Design review of an antibody Fv against a bacterial lactonase family protein

The site posed a problem of mixed chemistry. Its strands offered leucines, valines and glycines interspersed with small polar residues, while several aspartates and a glutamate lay in or beside the adjoining loops. A binder had to cover the nonpolar surface without stranding those acids away from water or a polar partner. All structures and outcomes here came from computation, so every statement about binding is a prediction that no experiment has tested.

Target sequence: MTISDADARPRAVLGYLPDGTTNLVFADAQGTSRAVVGVEPDGSTHALFSDRAGKIRTLVGVGADGVPSVSVLNENQGGGSPEAP

Starting Fv: VH: QVQLQQSGPELVRPGVSVKISCKGSGYWFQISNIHWVKQSHAESLEWIGVIKVVTGETNYNQKFKDKATMTVDISSSTAYLELARLTSEDSAIYYCARSSYFSTNFQYWGQGTLVTVSS VL: DIVMTQTPKFLLVSAGDKVTITCKASQSIKKYITWYQQKPGQSPKLLIYYNDKRFTGVPDRFTGSGYGTDFTFTISTVQAEDLAVYFCQQGYSSPLTFGGGTKVEIK

Here is the predicted structure of the unmutated complex.
């Protein structure tokens, strides 16, 4: 299922992936995926947020075992520096 | 369809290095972990380590820390295992395997890469 | 390192038999145990994760149970296609470690 803007650009996509993951992807006007939330085949969950270059900067989720995790990443390694409040 | 496609068999002399590739398709490569596993014989599986694809962060089994180097190239959806200064004890089948970012169960496995170290 | 002691090493059974495989961890791994099947000439395949959860597409005849250090994997009614080596794996503590495997043959 795809939601598009006035210029027919995809802005939200609800998908079922070949690996059995169900997720919702939000894209910006440049076609870059900026926010994703999903459930994987093992029951783990993820929510991630990317910068304008498509680099993941925040990744949160709960493992199949119920253990939560939060990662804050910088632009150079896909990991590292927190955003300043 | 999820696939982890590994590079072909390696027949090498002692003392050289080998670099094995593992290309992922059919899933979102960035939000996964790639594990490497050595199978020396039918009943011997050893975990080499894990690379978290999104961060490049690695965690090695201490046994393999001076033997193995794991890297990833996100643009090509490919993970690599380099094995240094090979000896006959390094002869084995090497697997890559995928887990979700937050788990340690290996959902999908590559077909394996046979490394044979001979004189 | 957490040692996973898997027994038995070998089973010869008839189609329709119940297969029971055990793994004992050298220290508590809570429910962080995974079971794999490796058929001849193939890579391992995930059957059971987090002690008792079946992976997608795994038939109901495969079950897992346990907690802490003592874990059991069962095939309720073994079929000819279940000929394989089965491995347990602990996912609780680095380094991740495997049991020594159980070869199941069907007579």
């Amino acid at each position: 299922m795809t939601i598009s803007d006035a210029d027919a650009r995809p802005r939200a996509v609800l998908g079922y992936l070949p690996d059995g993951t169900t997720n919702l992807v939000f894209a910006d006007a440049q076609g870059t995926s900026r926010a994703v939330v999903g459930v994987e085949p093992d029951g783990s969950t993820h929510a991630l947020f990317s910068d304008r270059a498509g680099k993941i900067r925040t990744l949160v989720g709960v493992g199949a075992d119920g253990v939560p995790s939060v990662s804050v990443l910088n632009e150079n390694q896909g990991g590292g520096s927190p955003e300043a409040p | 369809q999820v696939q982890l496609q590994q590079s072909g068999p390696e027949l090498v002399r002692p003392g050289v290095s080998v670099k094995i590739s593992c290309k992922g398709s059919g899933y979102w490569f960035q939000i996964s972990n790639i594990h490497w596993v050595k199978q020396s014989h039918a009943e011997s599986l050893e975990w080499i380590g894990v690379i978290k694809v999104v961060t490049g962060e690695t965690n090695y089994n201490q046994k393999f820390k001076d033997k193995a180097t794991m890297t990833v190239d996100i643009s090509s959806s490919t993970a690599y295992l380099e094995l240094a200064r090979l000896t006959s004890e390094d002869s084995a089948i090497y697997y890559c395997a995928r887990s979700s970012y937050f788990s340690t169960n290996f959902q999908y496995w590559g077909q394996g890469t046979l490394v044979t170290v001979s004189s | 390192d957490i040692v996973m002691t898997q027994t038995p090493k070998f089973l010869l059974v008839s189609a329709g038999d119940k297969v029971t495989i055990t793994c004992k961890a050298s220290q508590s791994i809570k429910k962080y145990i995974t079971w794999y099947q490796q058929k001849p000439g193939q890579s391992p395949k995930l059957l059971i994760y987090y002690n008792d959860k079946r992976f997608t597409g795994v038939p109901d005849r495969f079950t897992g149970s346990g907690y802490g250090t003592d874990f059991t994997f069962t095939i309720s009614t073994v079929q000819a296609e279940d000929l394989a080596v089965y491995f347990c794996q602990q996912g609780y503590s680095s380094p991740l470690t495997f049991g020594g495997g159980t070869k199941v043959e069907i007579k």

Residues are numbered sequentially along each chain, not by an antibody scheme, and binder residues carry the prefix VH or VL. In the starting model, VH W28 and VH I31 of CDR-H1 rested against the strands around target L48, and CDR-H2 reached target I56 and L73. CDR-H3 laid aromatic rings near target L59 and directed polar side chains toward target D19, E40, D42 and S44. The light chain met the loops bearing target P41, D42, A64 and D65. Each mutant was made from the best design so far, called the incumbent, and compared with it.

1. The mutant combining VH G26M, VH I31Q and VH R98W ranked far lower than the starting design, which remained the incumbent. In CDR-H1, VH G26 had grazed target P18 and D19, and VH I31 had leaned on target H46 and L48. VH R98 in CDR-H3 had formed salt bridges with target D19 and E40. The mutant could not be placed reliably on the target, so its contacts were unknown. Removing a charge partner, making a nonpolar contact polar and enlarging a glycine were all plausible costs, but they could not be separated.

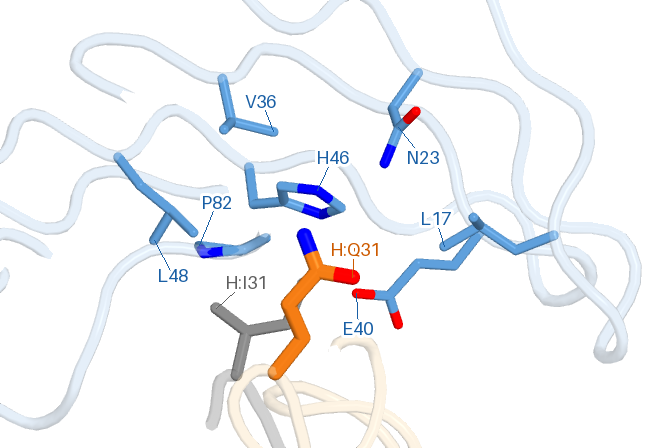
VH I31Q is shown near target H46 and L48, with the old side chain in gray, the new one in orange and target residues in blue. In every panel, a dashed line is a polar contact in that particular model; the discussion ignores those that don't recur across predictions.

2. VH S100A, VH F102Q and VL Y49R together scored far below the incumbent and were discarded. In CDR-H3, VH S100 had hydrogen-bonded to target S44, and VH F102 had covered target H46, L59, V60, G61 and S69. The framework residue VL Y49 had touched target D42 and A64 and bonded to the D42 backbone. Again no trustworthy pose emerged. Glycine leaves a strand's backbone open to a flat ring, so losing the phenylalanine may have mattered, although a hydroxyl and another aromatic side chain disappeared with it.

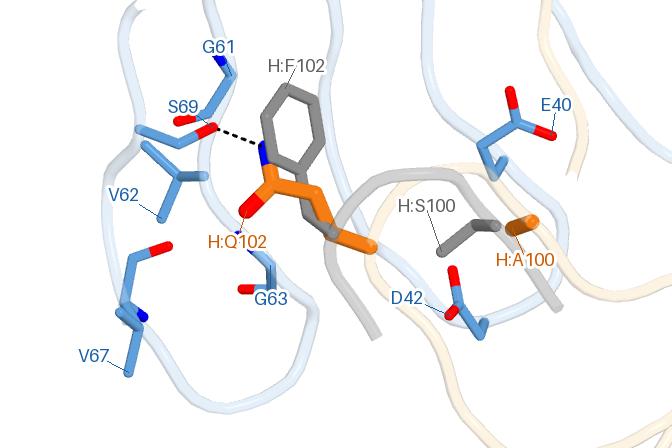
VH F102Q and VH S100A are shown with target E40, D42, G61 and S69.

3. VH Q107M, VH Y108F and VL L96S gave a predicted gain, and this mutant became the incumbent. At the end of CDR-H3, VH Q107 had hydrogen-bonded to target D42, whereas the methionine lay against both P41 and D42. VH F108 gave up the tyrosine's bond to the target D19 backbone, but stayed against D19 and also reached P41. VL position 96, in CDR-L3, made no persistent target contact with either side chain. Elsewhere, VH S103 gained a bond to the target A64 backbone, and VL F55 met target D42. Nonpolar cover may have suited the target's proline ring, though no single substitution could be credited.

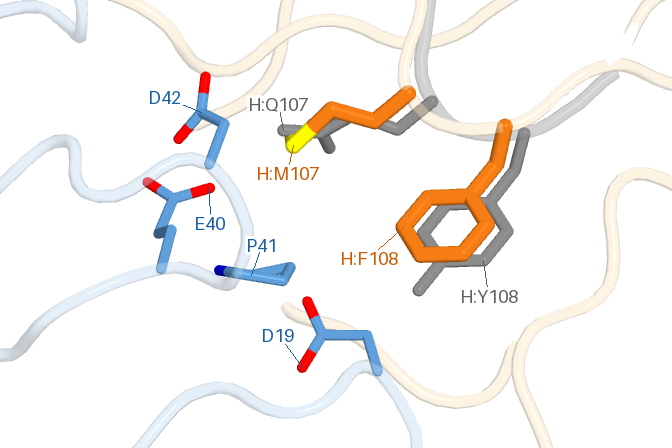
VH Q107M and VH Y108F are shown with target D19, E40, P41 and D42.

4. VH S100T ranked lower than the incumbent and was dropped. The threonine kept the serine's hydrogen bond to target S44 and added contact with target E40, so no missing interaction explained the result. Threonine branches next to the backbone, and its extra methyl group may have crowded this polar spot or constrained CDR-H3.

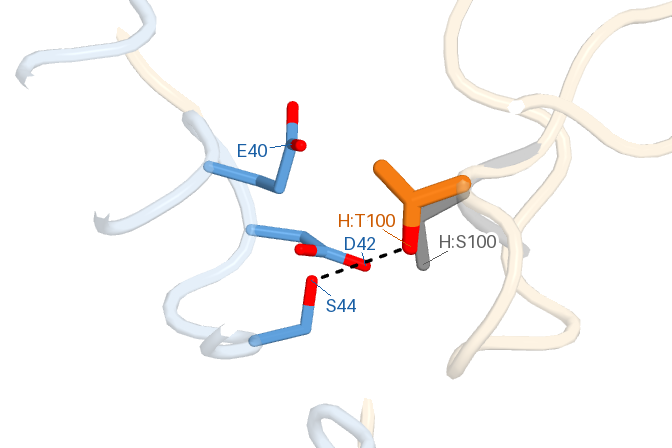
VH S100T is shown with target E40, D42 and S44.

5. With VH Y101W, the design scored below the incumbent, and the tyrosine stayed. In CDR-H3, its ring had rested on target L59 and S71 while it hydrogen-bonded to S71. Tryptophan retained only the L59 contact, and VH V54 also parted from target L73. The larger ring presumably could not offer a polar group where the tyrosine had placed its hydroxyl.

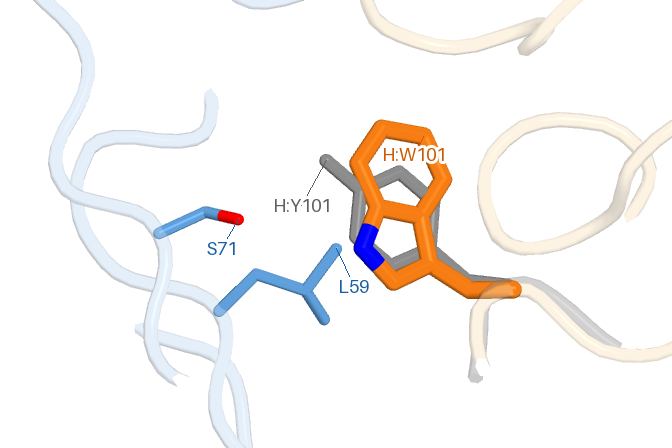
VH Y101W is shown with target L59 and S71.

6. VH Y27F scored above the incumbent and replaced it. This CDR-H1 ring sat against target D19 both before and after, and the tyrosine had made no hydrogen bond to the target. VH S100 gained contact with target E40, while VH V54 lost target L73 and VH F108 lost target P41. These shifts did not clearly account for the improvement. One possibility was that the hydroxyl had been partly shielded from water without a partner to compensate.

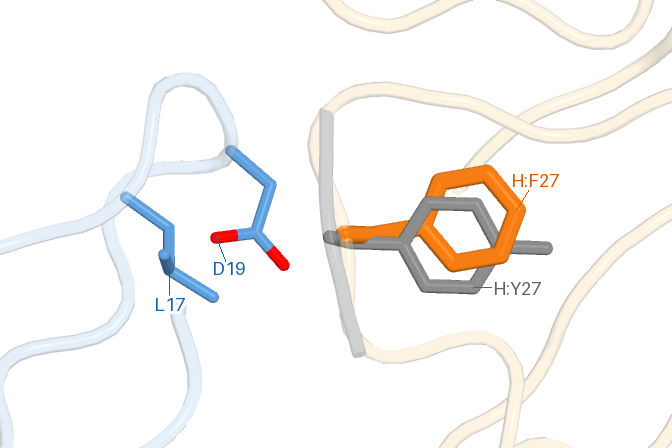
VH Y27F is shown with target L17 and D19.

7. VL Y50R brought a large predicted loss and was not kept. The CDR-L2 tyrosine had lain against target D65. Arginine kept that contact and bonded to the target A64 backbone, but formed no salt bridge with the nearby acid. Meanwhile, the hydrogen bond from VL Y32 moved from the side chain of target D65 to its backbone. The flexible cation may have disturbed an arrangement that the ring had supported, although the contact changes looked modest for so large a drop.

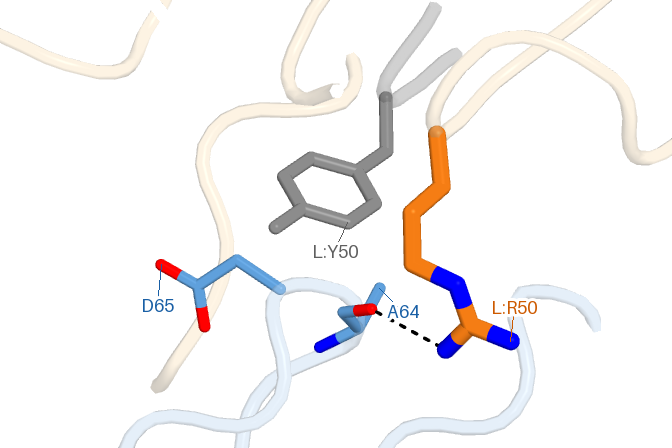
VL Y50R is shown with target A64 and D65.

8. The mutant carrying VH F27Y, VH S100N and VL F55Y ranked far lower, leaving the incumbent unchanged. The restored VH Y27 left target D19 for L17, H46 and L48, and hydrogen-bonded to target N23 and H46. VH N100 kept the serine's contacts with target E40 and S44 and added a bond to D42. In CDR-L2, VL Y55 touched target P41 and D42 as the phenylalanine had. However, VH W28 lost target V36, VH T55 lost target L73, and VH S103 lost its bond to target D42. The new hydrogen bonds thus came with a rearranged interface, for which no one substitution could be blamed.

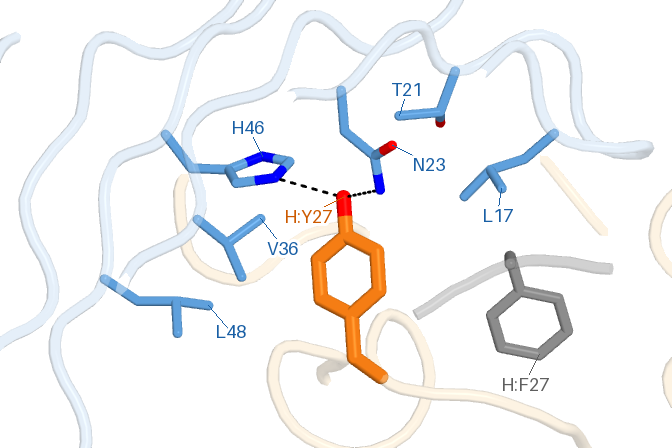
VH F27Y is shown with target L17, N23, H46 and L48, with the old binder laid onto the new pose.

9. VH Y101T produced a predicted loss and was set aside. Threonine only brushed target L59 and made neither of the tyrosine's interactions with target S71. VH S100 also lost contact with target E40. A hydroxyl alone was apparently insufficient, probably because the short side chain could neither carry it to S71 nor cover the leucine.

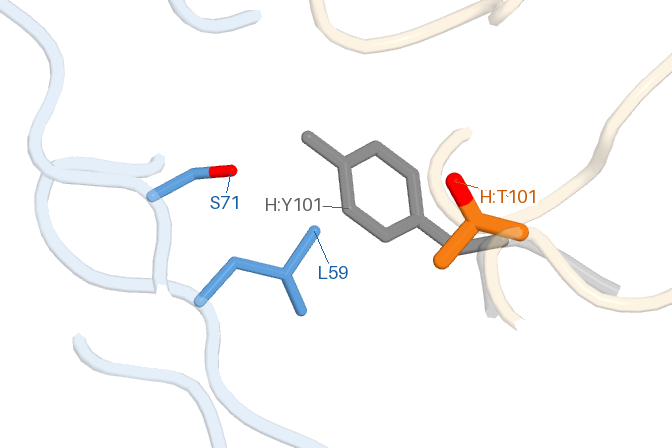
VH Y101T is shown with target L59 and S71.

10. Combining VH W28Y, VH F102Y and VL Y49W put the design far below the incumbent, and none was retained. VH W28 had spanned target N23, V36, L48 and P82. The smaller tyrosine kept N23, now with a hydrogen bond, and P82, and reached L17, but left V36 and L48. VH Y102 bonded to the target L59 backbone and stayed over V60, G61 and S69, while losing its packing against H46 and L59. VL W49 still touched target D42 and A64 but lacked the bond to the D42 backbone. Among other changes, VH N105 lost its bond to target D42. Reduced nonpolar cover of the strands was a plausible cause, though the substitutions were not tested separately.

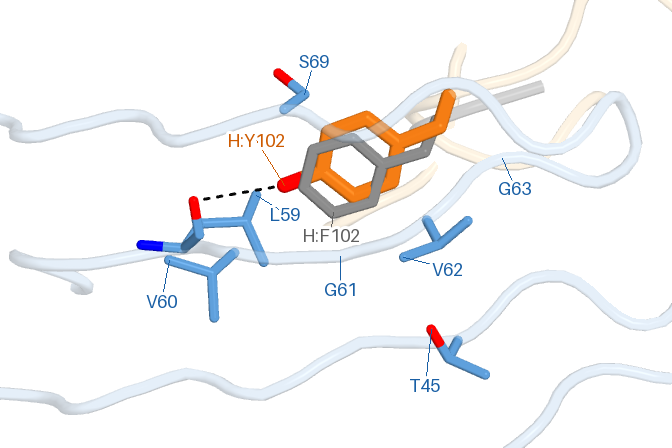
VH F102Y is shown with target L59, V60, G61 and S69.

11. VH S103H, VL Y50L and VL F55V resulted in a large predicted loss, so the incumbent stood. In CDR-H3, the histidine kept the serine's hydrogen bond to target D42 and pressed against D42 and A64, but lost the bond to the A64 backbone. VL L50 touched target A64 and D65, whereas VL V55 no longer reached target P41 or D42. VH S100 also lost target E40 and S44, and VH Y101 lost its packing against target S71. Added bulk in CDR-H3 and the removal of light-chain rings could each have unsettled the fit.

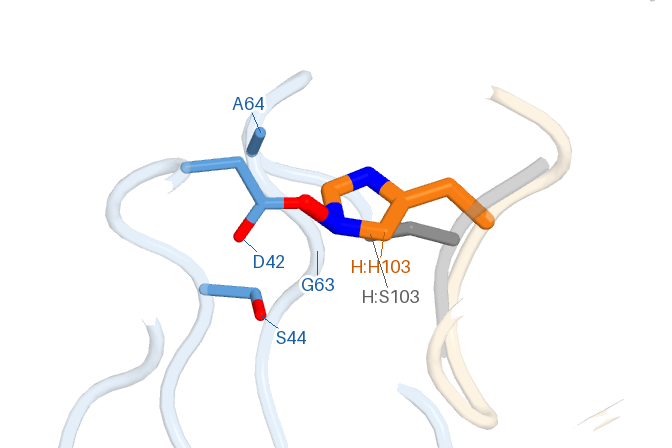
VH S103H is shown with target D42, S44, G63 and A64.

12. VH N105P ranked higher and became the incumbent. This CDR-H3 asparagine had hydrogen-bonded to target D42, while the proline made no lasting target contact. The light chain's contacts shifted: VL K31 now touched target D65 and bonded to its backbone, and VL Y50 reached target A64. In exchange, VL Y49 lost target A64 and VL F55 lost target D42. Because proline restricts the backbone, it may have held CDR-H3 in a favorable shape that was worth more than the lost bond.

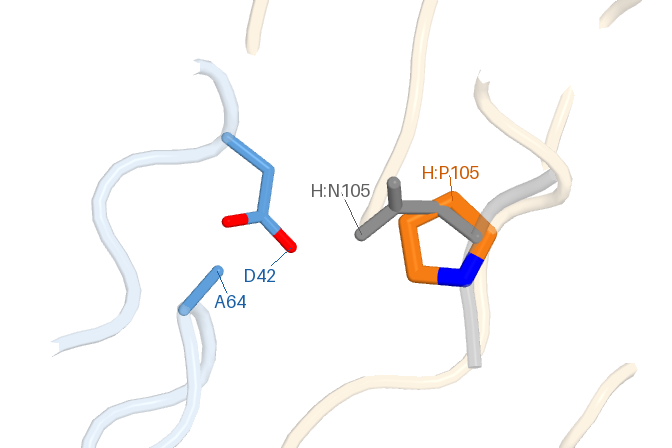
VH N105P is shown with target D42 and A64.

13. VH I31H scored below the incumbent and was not carried forward. Histidine preserved the isoleucine's contacts with target H46 and L48 and added a hydrogen bond to target E40. Nearby in CDR-H1, however, VH W28 lost target L17 and N23. The polar ring may have fitted this patch less well than an aliphatic side chain, and disturbed the tryptophan.

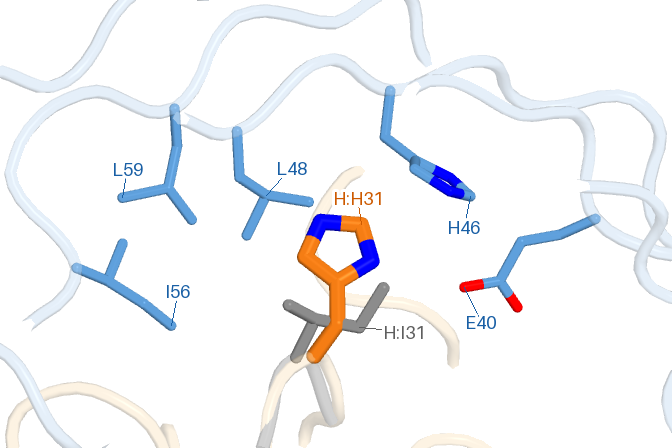
VH I31H is shown with target E40, H46 and L48.

14. VH S100T, now tried in the design containing VH P105, again ranked lower and was dropped. Threonine kept the bond to target S44, added one to D42 and touched E40, and VH R98 gained a salt bridge with target D19. Yet VH W28 lost target L17, N23 and P82. The repeated loss suggested that the branched side chain fitted poorly here, even when it brought additional polar contacts.

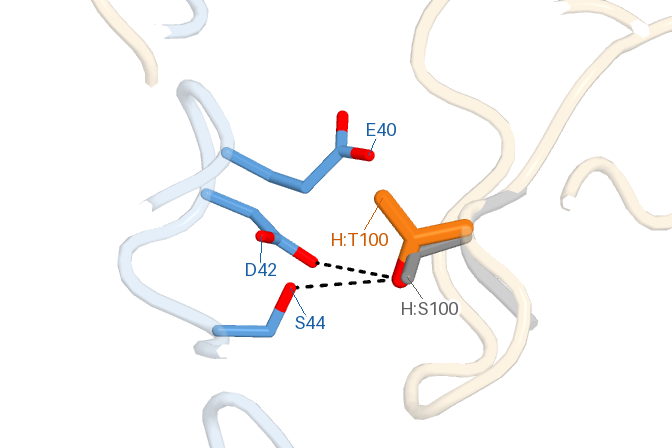
VH S100T is shown with target E40, D42 and S44.

15. VH Q30E scored about level with the incumbent, which was retained. The CDR-H1 glutamine had only skimmed target I56 and the stretch from G80 to E83. Glutamate made similarly faint contact with target G80 and S81 alone, and VH I31 lost target H46. The position was probably peripheral enough for the new charge to remain in water.

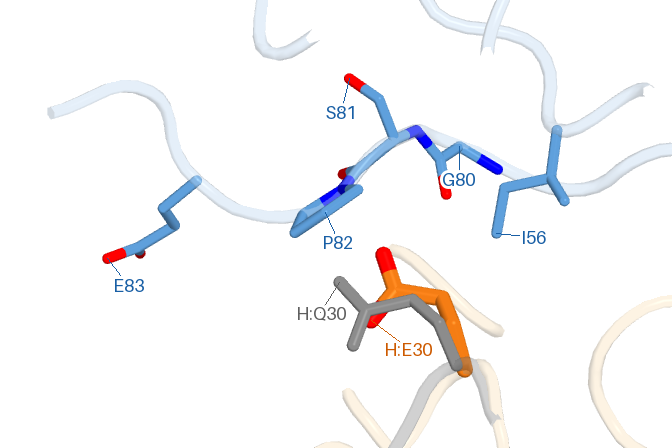
VH Q30E is shown with target I56, G80, S81, P82 and E83.

16. VH Y101A led to a predicted loss, and the incumbent was kept. Alanine made no sustained target contact, giving up both target L59 and the bond to S71. VH W28 also lost target N23 and VH I31 lost target L48, although VL F55 regained target D42. Together with the tryptophan and threonine mutants, this suggested that the position needed both a ring and a well-placed hydroxyl.

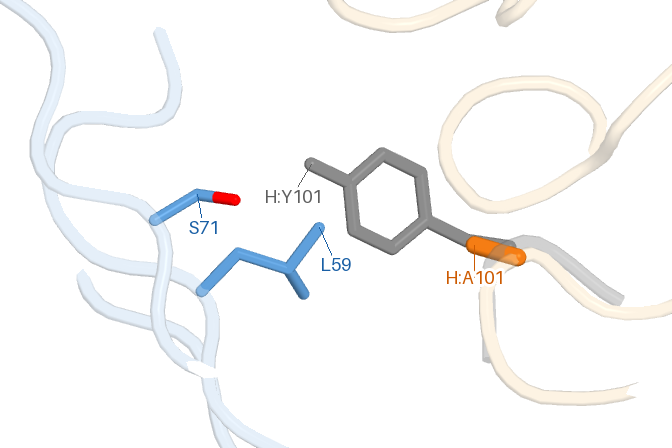
VH Y101A is shown with target L59 and S71.

The best design overall was mutant 12, which carried VH Y27F, VH N105P, VH Q107M, VH Y108F and VL L96S. It ranked far higher than the starting Fv, and its interface was predicted with moderate confidence.

Final Fv: VH: QVQLQQSGPELVRPGVSVKISCKGSGFWFQISNIHWVKQSHAESLEWIGVIKVVTGETNYNQKFKDKATMTVDISSSTAYLELARLTSEDSAIYYCARSSYFSTPFMFWGQGTLVTVSS VL: DIVMTQTPKFLLVSAGDKVTITCKASQSIKKYITWYQQKPGQSPKLLIYYNDKRFTGVPDRFTGSGYGTDFTFTISTVQAEDLAVYFCQQGYSSPSTFGGGTKVEIK

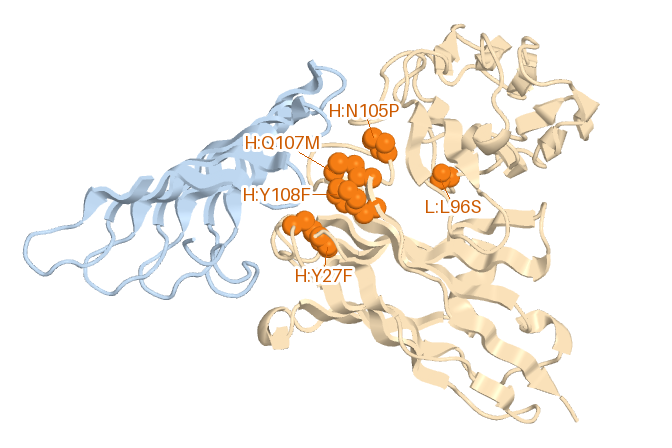
The whole final complex is shown with the target in pale blue, the binder in pale orange and the side chains that differ from the start as orange spheres.

Against this target, the predictions favored nonpolar cover of the strands, supported by selected polar contacts. VH W28 and VH I31 covered the patch around target H46 and L48, and VH F102 lay across target L59 to G61. Single substitutions supported isoleucine over histidine at VH 31, serine over threonine at VH 100 facing target S44, and tyrosine at VH 101 for target L59 and S71. They also favored phenylalanine at VH 27 beside target D19, proline at VH 105, and tyrosine over arginine at VL 50 beside target D65.

The case for VH W28 and VH F102 rested on contacts and combined mutants. So did the case for VH R98 pairing with target E40, a small hydroxyl at VH 103, nonpolar side chains at VH 107 and 108, and rings at VL 49 and 55. The predictions argued against shrinking or enlarging VH Y101, assuming that a nearby acid called for arginine, or pursuing extra hydrogen bonds at the expense of the packing around VH W28.